# A helical minibinder against TsaE

Target sequence: MSQVSRIAGQQLPARRNLNGRDAGPGAYINPLSLSKVEQITTSPEETRNLARDFASDLNSGDVLALSGDLGSGKTTFVQGLAVGLDITVNVVSPTFKLVNEFDGRLPLYHLDFYRIESASEVVALGIEHYLFGDGVTVIEWADRYPEVIPDDAIQIHFDVVSETERQITVEKPDLK

Starting binder sequence: HRTRRKREQIAKLIEELVEAARELRQAIYGDGGEREVRRLMRRAAWLIRQIARLIIELAEAER

Backbone model:
């Protein structure tokens, strides 16, 4: 189980792996930050590998809410998730199509809110079919319409640190 | 026009909630597992939130 994130310029013990479980000092995260894990990747391949490993912990009904600027690694992360779910087709962002569906170990529903103009438009897509269905729903640009995201969604934020480095922050709801 | 679309969307979501509530009742009284009941409860709660949000938005817009 890979782990450990660093918050630049901050002296905090990183106590959690990527899955948000409390861990010893080796996987350093904010020690009581309720399932918050930060990790830096240094290439798209590392981002895909991180996501592939993360996919092993996903279950039917899980919702992943992705946020971050263009080029920050969101779609690369979804490509890694797809590999981890044994999906063999190429994954590209569905920006203009709004939704792509894939078959794998679990169905993967890949949504992108980038071109959507209102929360009402999101609801009109019938996204509850995906959110509460039999697969994993991953939503790029989810922070555009937080009001339509389930309370128990896993939040994943992508920051560009440098030309090759990305900081990926995963927040899982701990309660219940 | 925006008002009409919101009213139509509210009506559609109410229909979805009625169906979700019926399925939830069947799962609770039948052989539905805890996972299915939880899924149906999560869906119903989400629908309630969207309906409430849209009703509130519409009421504020009509002032």
């Amino acid at each position: 189980m890979s782990q450990v994130s660093r918050i630049a310029g901050q002296q905090l013990p990183a106590r959690r792996n990527l899955n948000g479980r409390d861990a010893g000092p080796g996987a350093y995260i904010n020690p009581l930050s309720l399932s918050k894990v930060e990790q830096i990747t240094t290439s798209p391949e590392e981002t895909r590998n991180l996501a592939r490993d993360f996919a092993s912990d996903l279950n039917s009904g899980d919702v992943l809410a992705l946020s971050g600027d263009l080029g920050s690694g969101k779609t690369t992360f979804v490509q890694g998730l797809a590999v981890g779910l044994d999906i063999t087709v190429n994954v590209v962002s569905p920006t203009f199509k709004l939704v792509n569906e894939f078959d794998g170990r679990l169905p993967l529903y890949h949504l992108d809110f980038y071109r959507i103009e209102s929360a009402s438009e999101v609801v009109a897509l019938g996204i509850e079919h995906y959110l509460f269905g039999d697969g994993v729903t991953v939503i790029e640009w989810a922070d555009r319409y937080p009001e339509v995201i389930p309370d128990d969604a896993i939040q994943i934020h992508f920051d560009v640190v440098s030309e090759t480095e990305r900081q990926i922050t995963v927040e899982k709801p701990d309660l219940k | 026009h925006r008002t009409r679309r919101k009213r139509e969307q509210i009506a559609k979501l109410i229909e979805e909630l009625v169906e979700a509530a019926r399925e939830l009742r069947q799962a609770i009284y039948g052989d539905g597992g805890e996972r299915e009941v939880r899924r149906l409860m999560r869906r119903a709660a989400w629908l309630i939130r969207q309906i409430a949000r849209l009703i509130i938005e519409l009421a504020e817009a009509e002032r």

## The site

The target is TsaE, a tRNA threonylcarbamoyladenosine biosynthesis protein from a Marinimicrobia bacterium. Its site combines nonpolar residues (Val123, Ile127, Leu131, Phe132, Pro150) with acidic ones (Glu128, Glu147, Asp151, Asp152). The 63-residue binder meets it with two helices. Helix 1 passes target Ser120, Val123 and Glu128, while helix 2 lays Trp46 across the nonpolar patch.

All structures and binding effects here are computed, and none is measured. Each trial makes substitutions in the binder and is compared with the parent, the best design so far.

## Helix 2 beside target Glu147 and Asp152

Trial 1, Arg38→Asn/Gln50→Asn, scores below the parent. Position 38 has no steady contact with either side chain. Gln50 packs against target Val123 and hydrogen-bonds to the Glu147 backbone, whereas asparagine, one carbon shorter, only grazes them. Lost reach is the likely cause, although the pair is not separated.

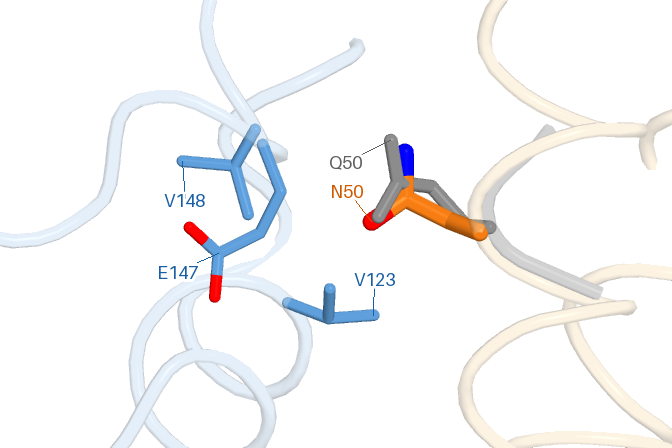
Gln50→Asn near target Val123, Glu147 and Val148, with the old side chain gray, the new one orange and target residues blue. Dashes in these pictures mark polar contacts in a single prediction; a bond that most other predictions lack is treated as absent in the text.

In trial 2, Arg42→Ile is strongly disfavored by the calculation. Arg42 rests on target Phe132 and forms a salt bridge with Asp152. Isoleucine is short and uncharged, so it cannot make that bridge. The variant has no reliable pose from which to read new contacts.

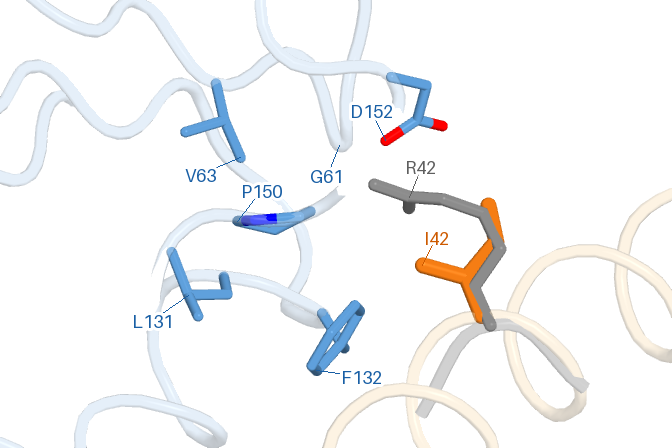
Arg42→Ile, laid onto the parent's pose, near target Phe132 and Asp152.

Trial 3, Arg42→Lys, scores about level with the parent, which is retained. Lysine keeps the salt bridge to target Asp152 but gives up the packing on Phe132. A long, positive side chain thus appears to matter more than that packing.

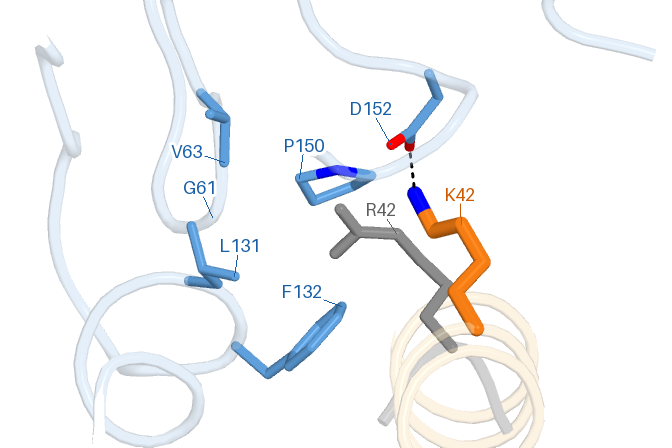
Arg42→Lys near target Phe132 and Asp152.

## The acidic rim and target Val123

Trial 4, Glu16→Lys, is predicted to strengthen binding. On helix 1, Glu16 places a negative charge near target Glu128. Lysine packs against that residue and forms a salt bridge with it, plausibly turning repulsion into attraction. This design becomes the parent.

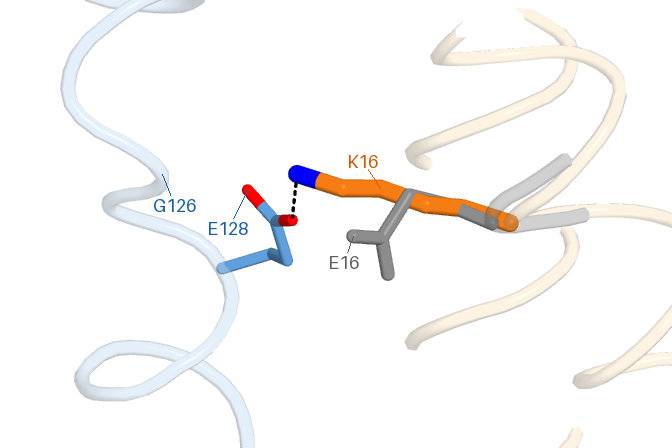
Glu16→Lys near target Gly126 and Glu128.

Trial 5, Arg42→Lys/Arg49→Leu, leaves predicted binding essentially unchanged. Lys42 again pairs with target Asp152. In this parent, Arg49 only brushes target Ile149, Pro150 and Asp151, so leucine, which makes no steady contact, seems to forfeit little.

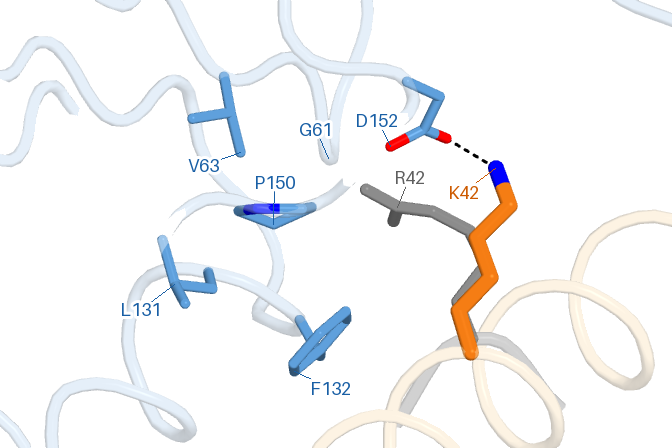
Arg42→Lys near target Phe132 and Asp152.

With Leu13→Tyr/Arg53→Asn, trial 6 is less likely to bind, by the model. Tyr13 keeps leucine's packing on target Val123 and adds a hydrogen bond to its backbone, but binder Gln9, Trp46 and Gln50 all lose their packing there. Asn53 scarcely reaches target Glu147, against which Arg53 lay. Either the bulky ring or the shortened side chain could be responsible.

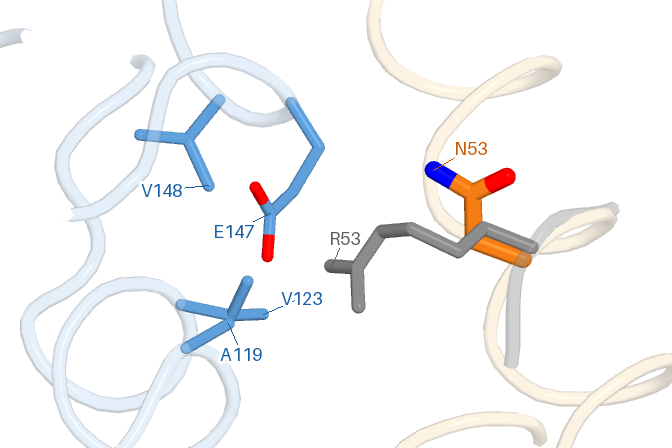
Arg53→Asn near target Val123 and Glu147.

## Helix 2 on either side of Trp46

Trial 7, Arg42→Gln/Gln50→Asn, scores far below the parent. Neutral Gln42 loses the salt bridge and hardly meets target Phe132 or Asp152. Asn50 packs on target Val123 but misses the Glu147 backbone. The drop is larger than in trial 1, which also contains Asn50, consistent with a need for positive charge at position 42.

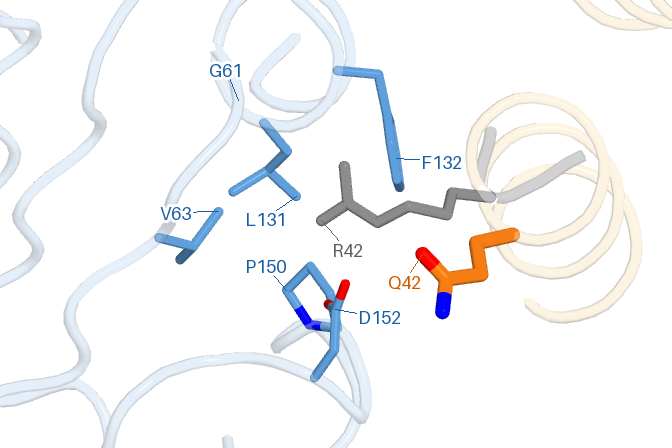
Arg42→Gln near target Phe132 and Asp152.

The calculation strongly disfavors trial 8, Arg43→His/Gln50→Arg. His43 keeps the contact with target Phe132 and adds one with Glu128. Arg50, however, loses glutamine's backbone hydrogen bond and only skims target Val123 and Glu147, while binder Gln9 and Leu13 come away from Val123. Arginine may be too large here, though histidine's share is unknown.

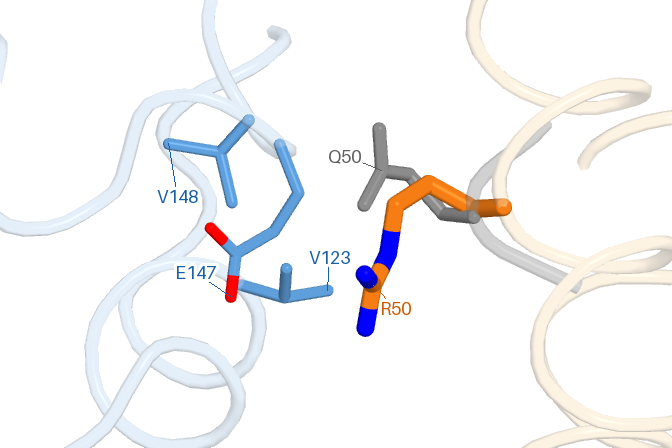
Gln50→Arg near target Val123, Glu147 and Val148.

## Target Ser120 and the loop at Asp151

Trial 9, Gln9→Glu/Leu54→Phe, makes little difference to predicted binding. Glu9 gives up glutamine's hydrogen bond to the target Ser120 backbone and its packing on Ser120 and Val123. Phe54 packs on both residues, where leucine only grazed Ser120. A loss and a gain may cancel, or both may be minor.

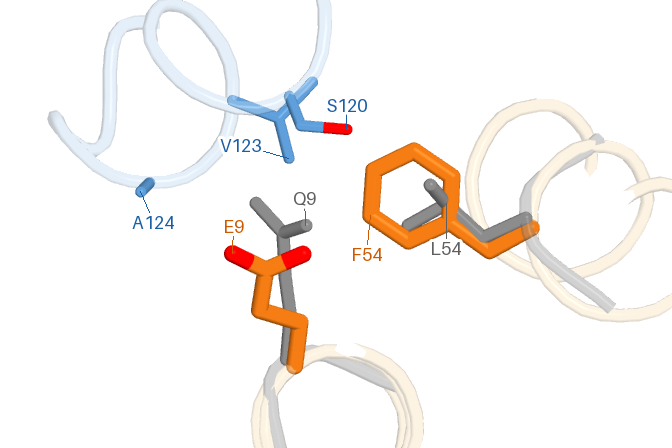
Gln9→Glu/Leu54→Phe near target Ser120, Val123 and Ala124.

Trial 10, Arg38→Asp/Arg49→Lys, scores on a par with the parent. Asp38 loses the salt bridge that Arg38 makes to target Asp152 in this parent, while Lys49 gains one to Asp151. The bridge from position 38 appears dispensable, at least in this exchange.

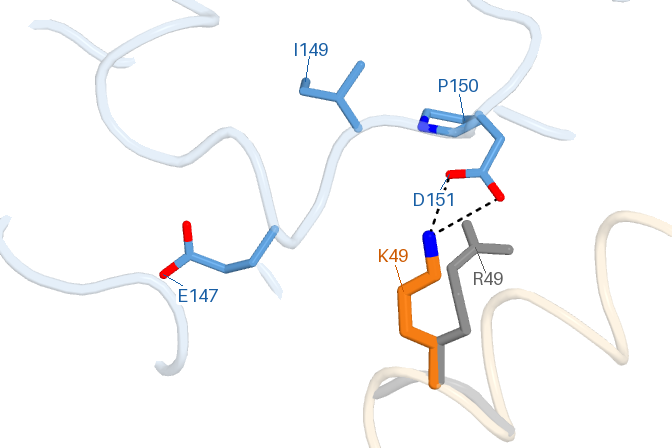
Arg49→Lys near target Ile149, Pro150 and Asp151.

## Helix 2 and the target backbone

In trial 11, Gln50→Glu is predicted to weaken binding greatly. Glutamate has nearly the shape of glutamine but lacks the amide NH₂ that can donate a hydrogen bond to the target Glu147 backbone. It makes only glancing contact with Val123, Glu147 and Val148. The missing donor, together with a negative charge on an acidic surface, probably explains the result.

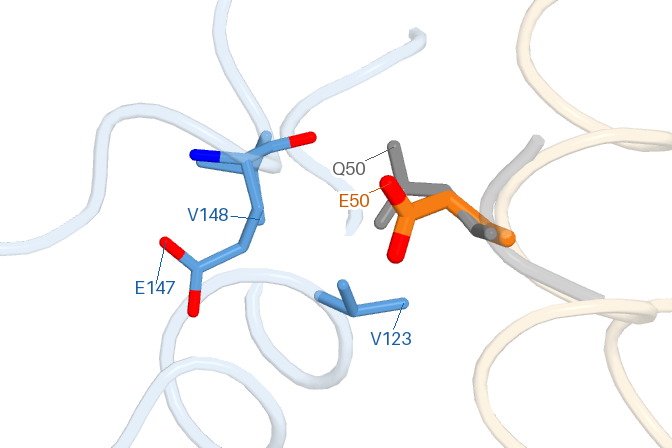
Gln50→Glu near target Val123, Glu147 and Val148.

Trial 12, Arg39→Phe/Arg49→Glu, is much less likely to bind, by the model. Phe39 still packs on target Phe132 but cannot reproduce arginine's hydrogen bond to its backbone. Glu49 brings a like charge close to target Asp151. Since leucine and lysine are tolerated at 49, any harm there probably reflects repulsion, but the two effects cannot be separated.

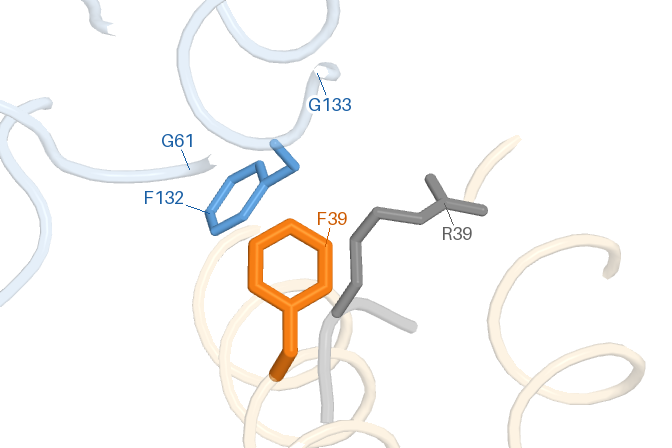
Arg39→Phe near target Gly61, Phe132 and Gly133.

Trial 13, Gln50→Val, scores far below the parent. Valine packs on target Val123 and Val148 but offers no side-chain hydrogen bond to Glu147. Binder Arg39 also loses its backbone bond, and binder Glu57 lies near the like charge of Glu147. Packing alone apparently cannot replace glutamine's polar contact.

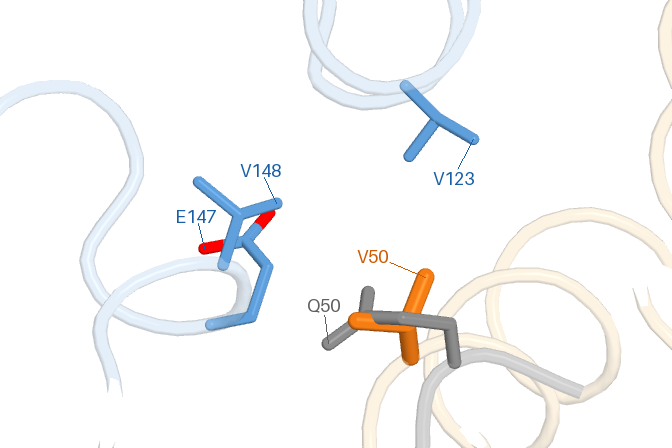
Gln50→Val near target Val123, Glu147 and Val148.

## The target helix around Val123 and its neighbors

Gln9→Asn/Arg53→Phe, trial 14, is disfavored by the calculation. The shorter Asn9 loses the hydrogen bond to target Ser120 and the packing on Val123, and Phe53 barely reaches target Glu147. As in trial 6, losing Arg53 accompanies a decline, which suggests that it contributes without proving so.

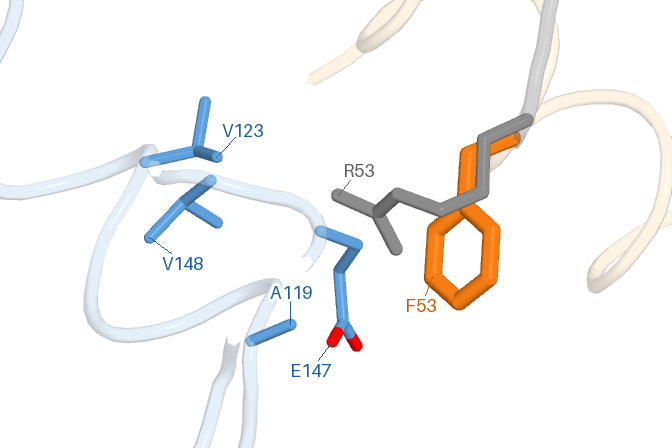
Arg53→Phe near target Val123 and Glu147.

Trial 15, Gln9→Leu/Arg43→Lys, scores above the parent. Leu9 trades the hydrogen bond to target Ser120 for packing on Val123 and Ala124, small nonpolar residues that suit its hydrocarbon side chain. Lys43 rests on target Phe132 as arginine did. The contacts point toward Leu9, but neither substitution is tested alone. Both carry forward into the new parent.

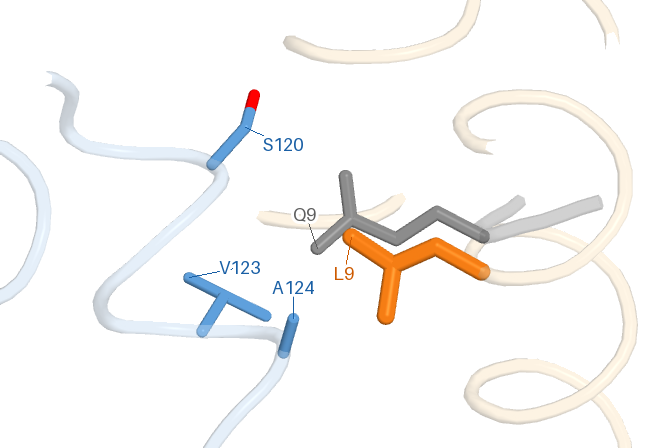
Gln9→Leu near target Ser120, Val123 and Ala124.

## The edges of the interface

Trial 16, Arg4→Ala/Arg42→Lys, brings no clear predicted change. Position 4, near the start of helix 1, has no steady target contact before or after. Lys42 preserves the packing on target Phe132 and the bridge to Asp152, again standing in for arginine.

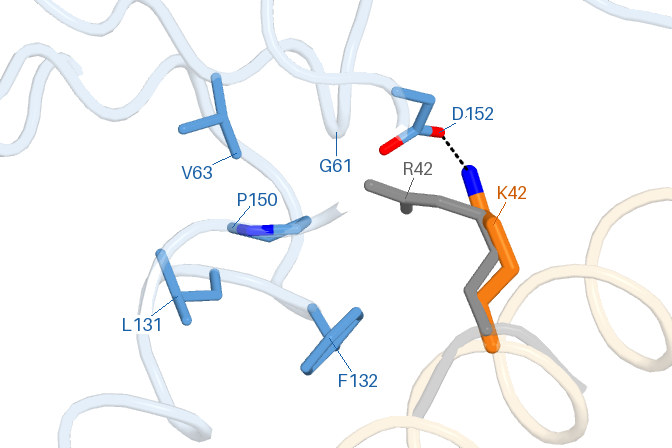
Arg42→Lys near target Phe132 and Asp152.

In trial 17, Arg35→Trp scores about the same as the parent. Arg35 on helix 2 hydrogen-bonds to the backbone of target Ser60, and tryptophan packs against that loop residue instead. This peripheral position seems to accept either kind of contact.

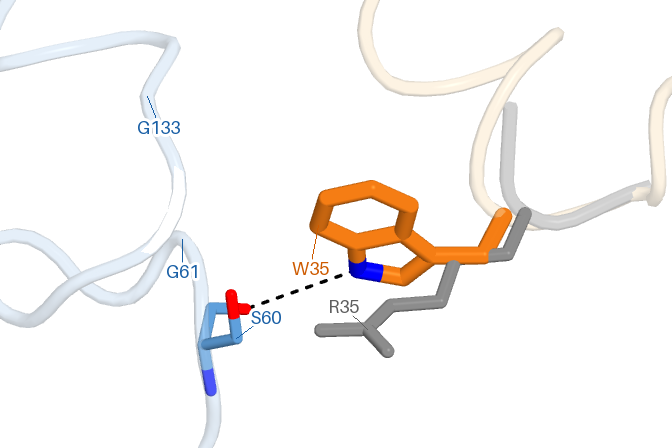
Arg35→Trp near target Ser60, Gly61 and Gly133.

Trial 18, Arg49→Lys, is neither favored nor disfavored by the calculation. In this parent Arg49 forms a salt bridge with target Asp151, and lysine maintains it, so the interface changes little.

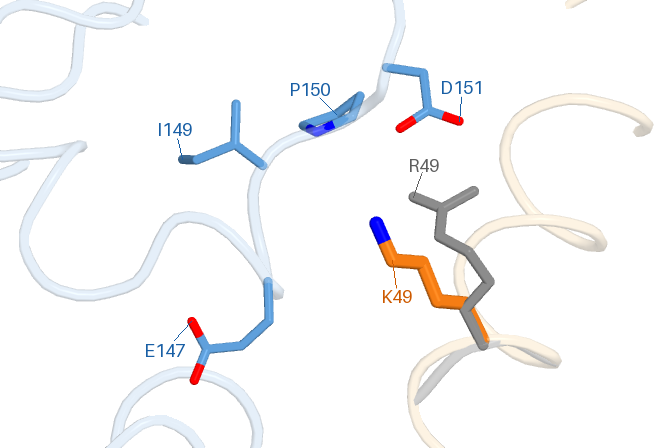
Arg49→Lys near target Ile149, Pro150 and Asp151.

## The whole interface

The best design is that of trial 15, which differs from the start by Gln9→Leu/Glu16→Lys/Arg43→Lys. It scores far above the starting binder, and its interface is predicted with confidence.

Final binder sequence: HRTRRKRELIAKLIEKLVEAARELRQAIYGDGGEREVRRLMRKAAWLIRQIARLIIELAEAER

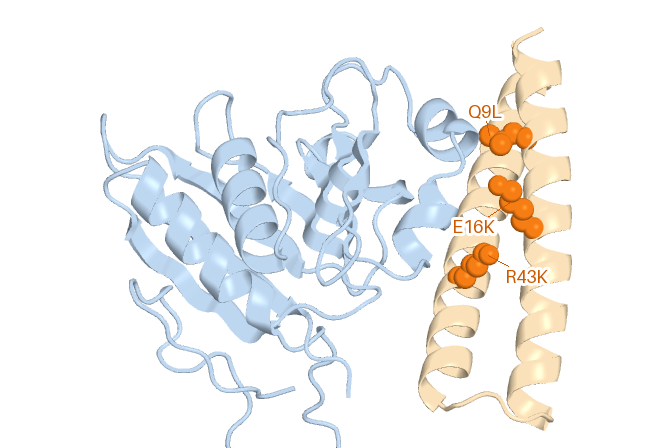
The final complex, with the target pale blue, the binder pale orange and the side chains that differ from the start as orange spheres.

The predictions favor a nonpolar center bordered by positive charges. Binder Trp46 spans target Val123, Ile127, Leu131, Phe132 and Pro150 and hydrogen-bonds to the Val148 backbone. It is never varied, so its importance is inferred from contacts alone. Leu9 and Leu13 add packing on target Val123, with Leu9 favored in combination with Lys43 against target Phe132.

The clearest preferences are for glutamine at binder position 50, reaching the target Glu147 backbone; arginine or lysine at 42, pairing with target Asp152; and lysine at 16, pairing with target Glu128. Paired substitutions give weaker support for keeping Arg39 at the target Phe132 backbone and Arg53 against target Glu147. Binder positions 4, 35, 38 and 49 appear more forgiving.

The calculations argue against removing the charge at 42, against replacing Gln50 even with its close relatives, and against placing acidic side chains opposite the target's carboxylates, as at position 16 and possibly 49.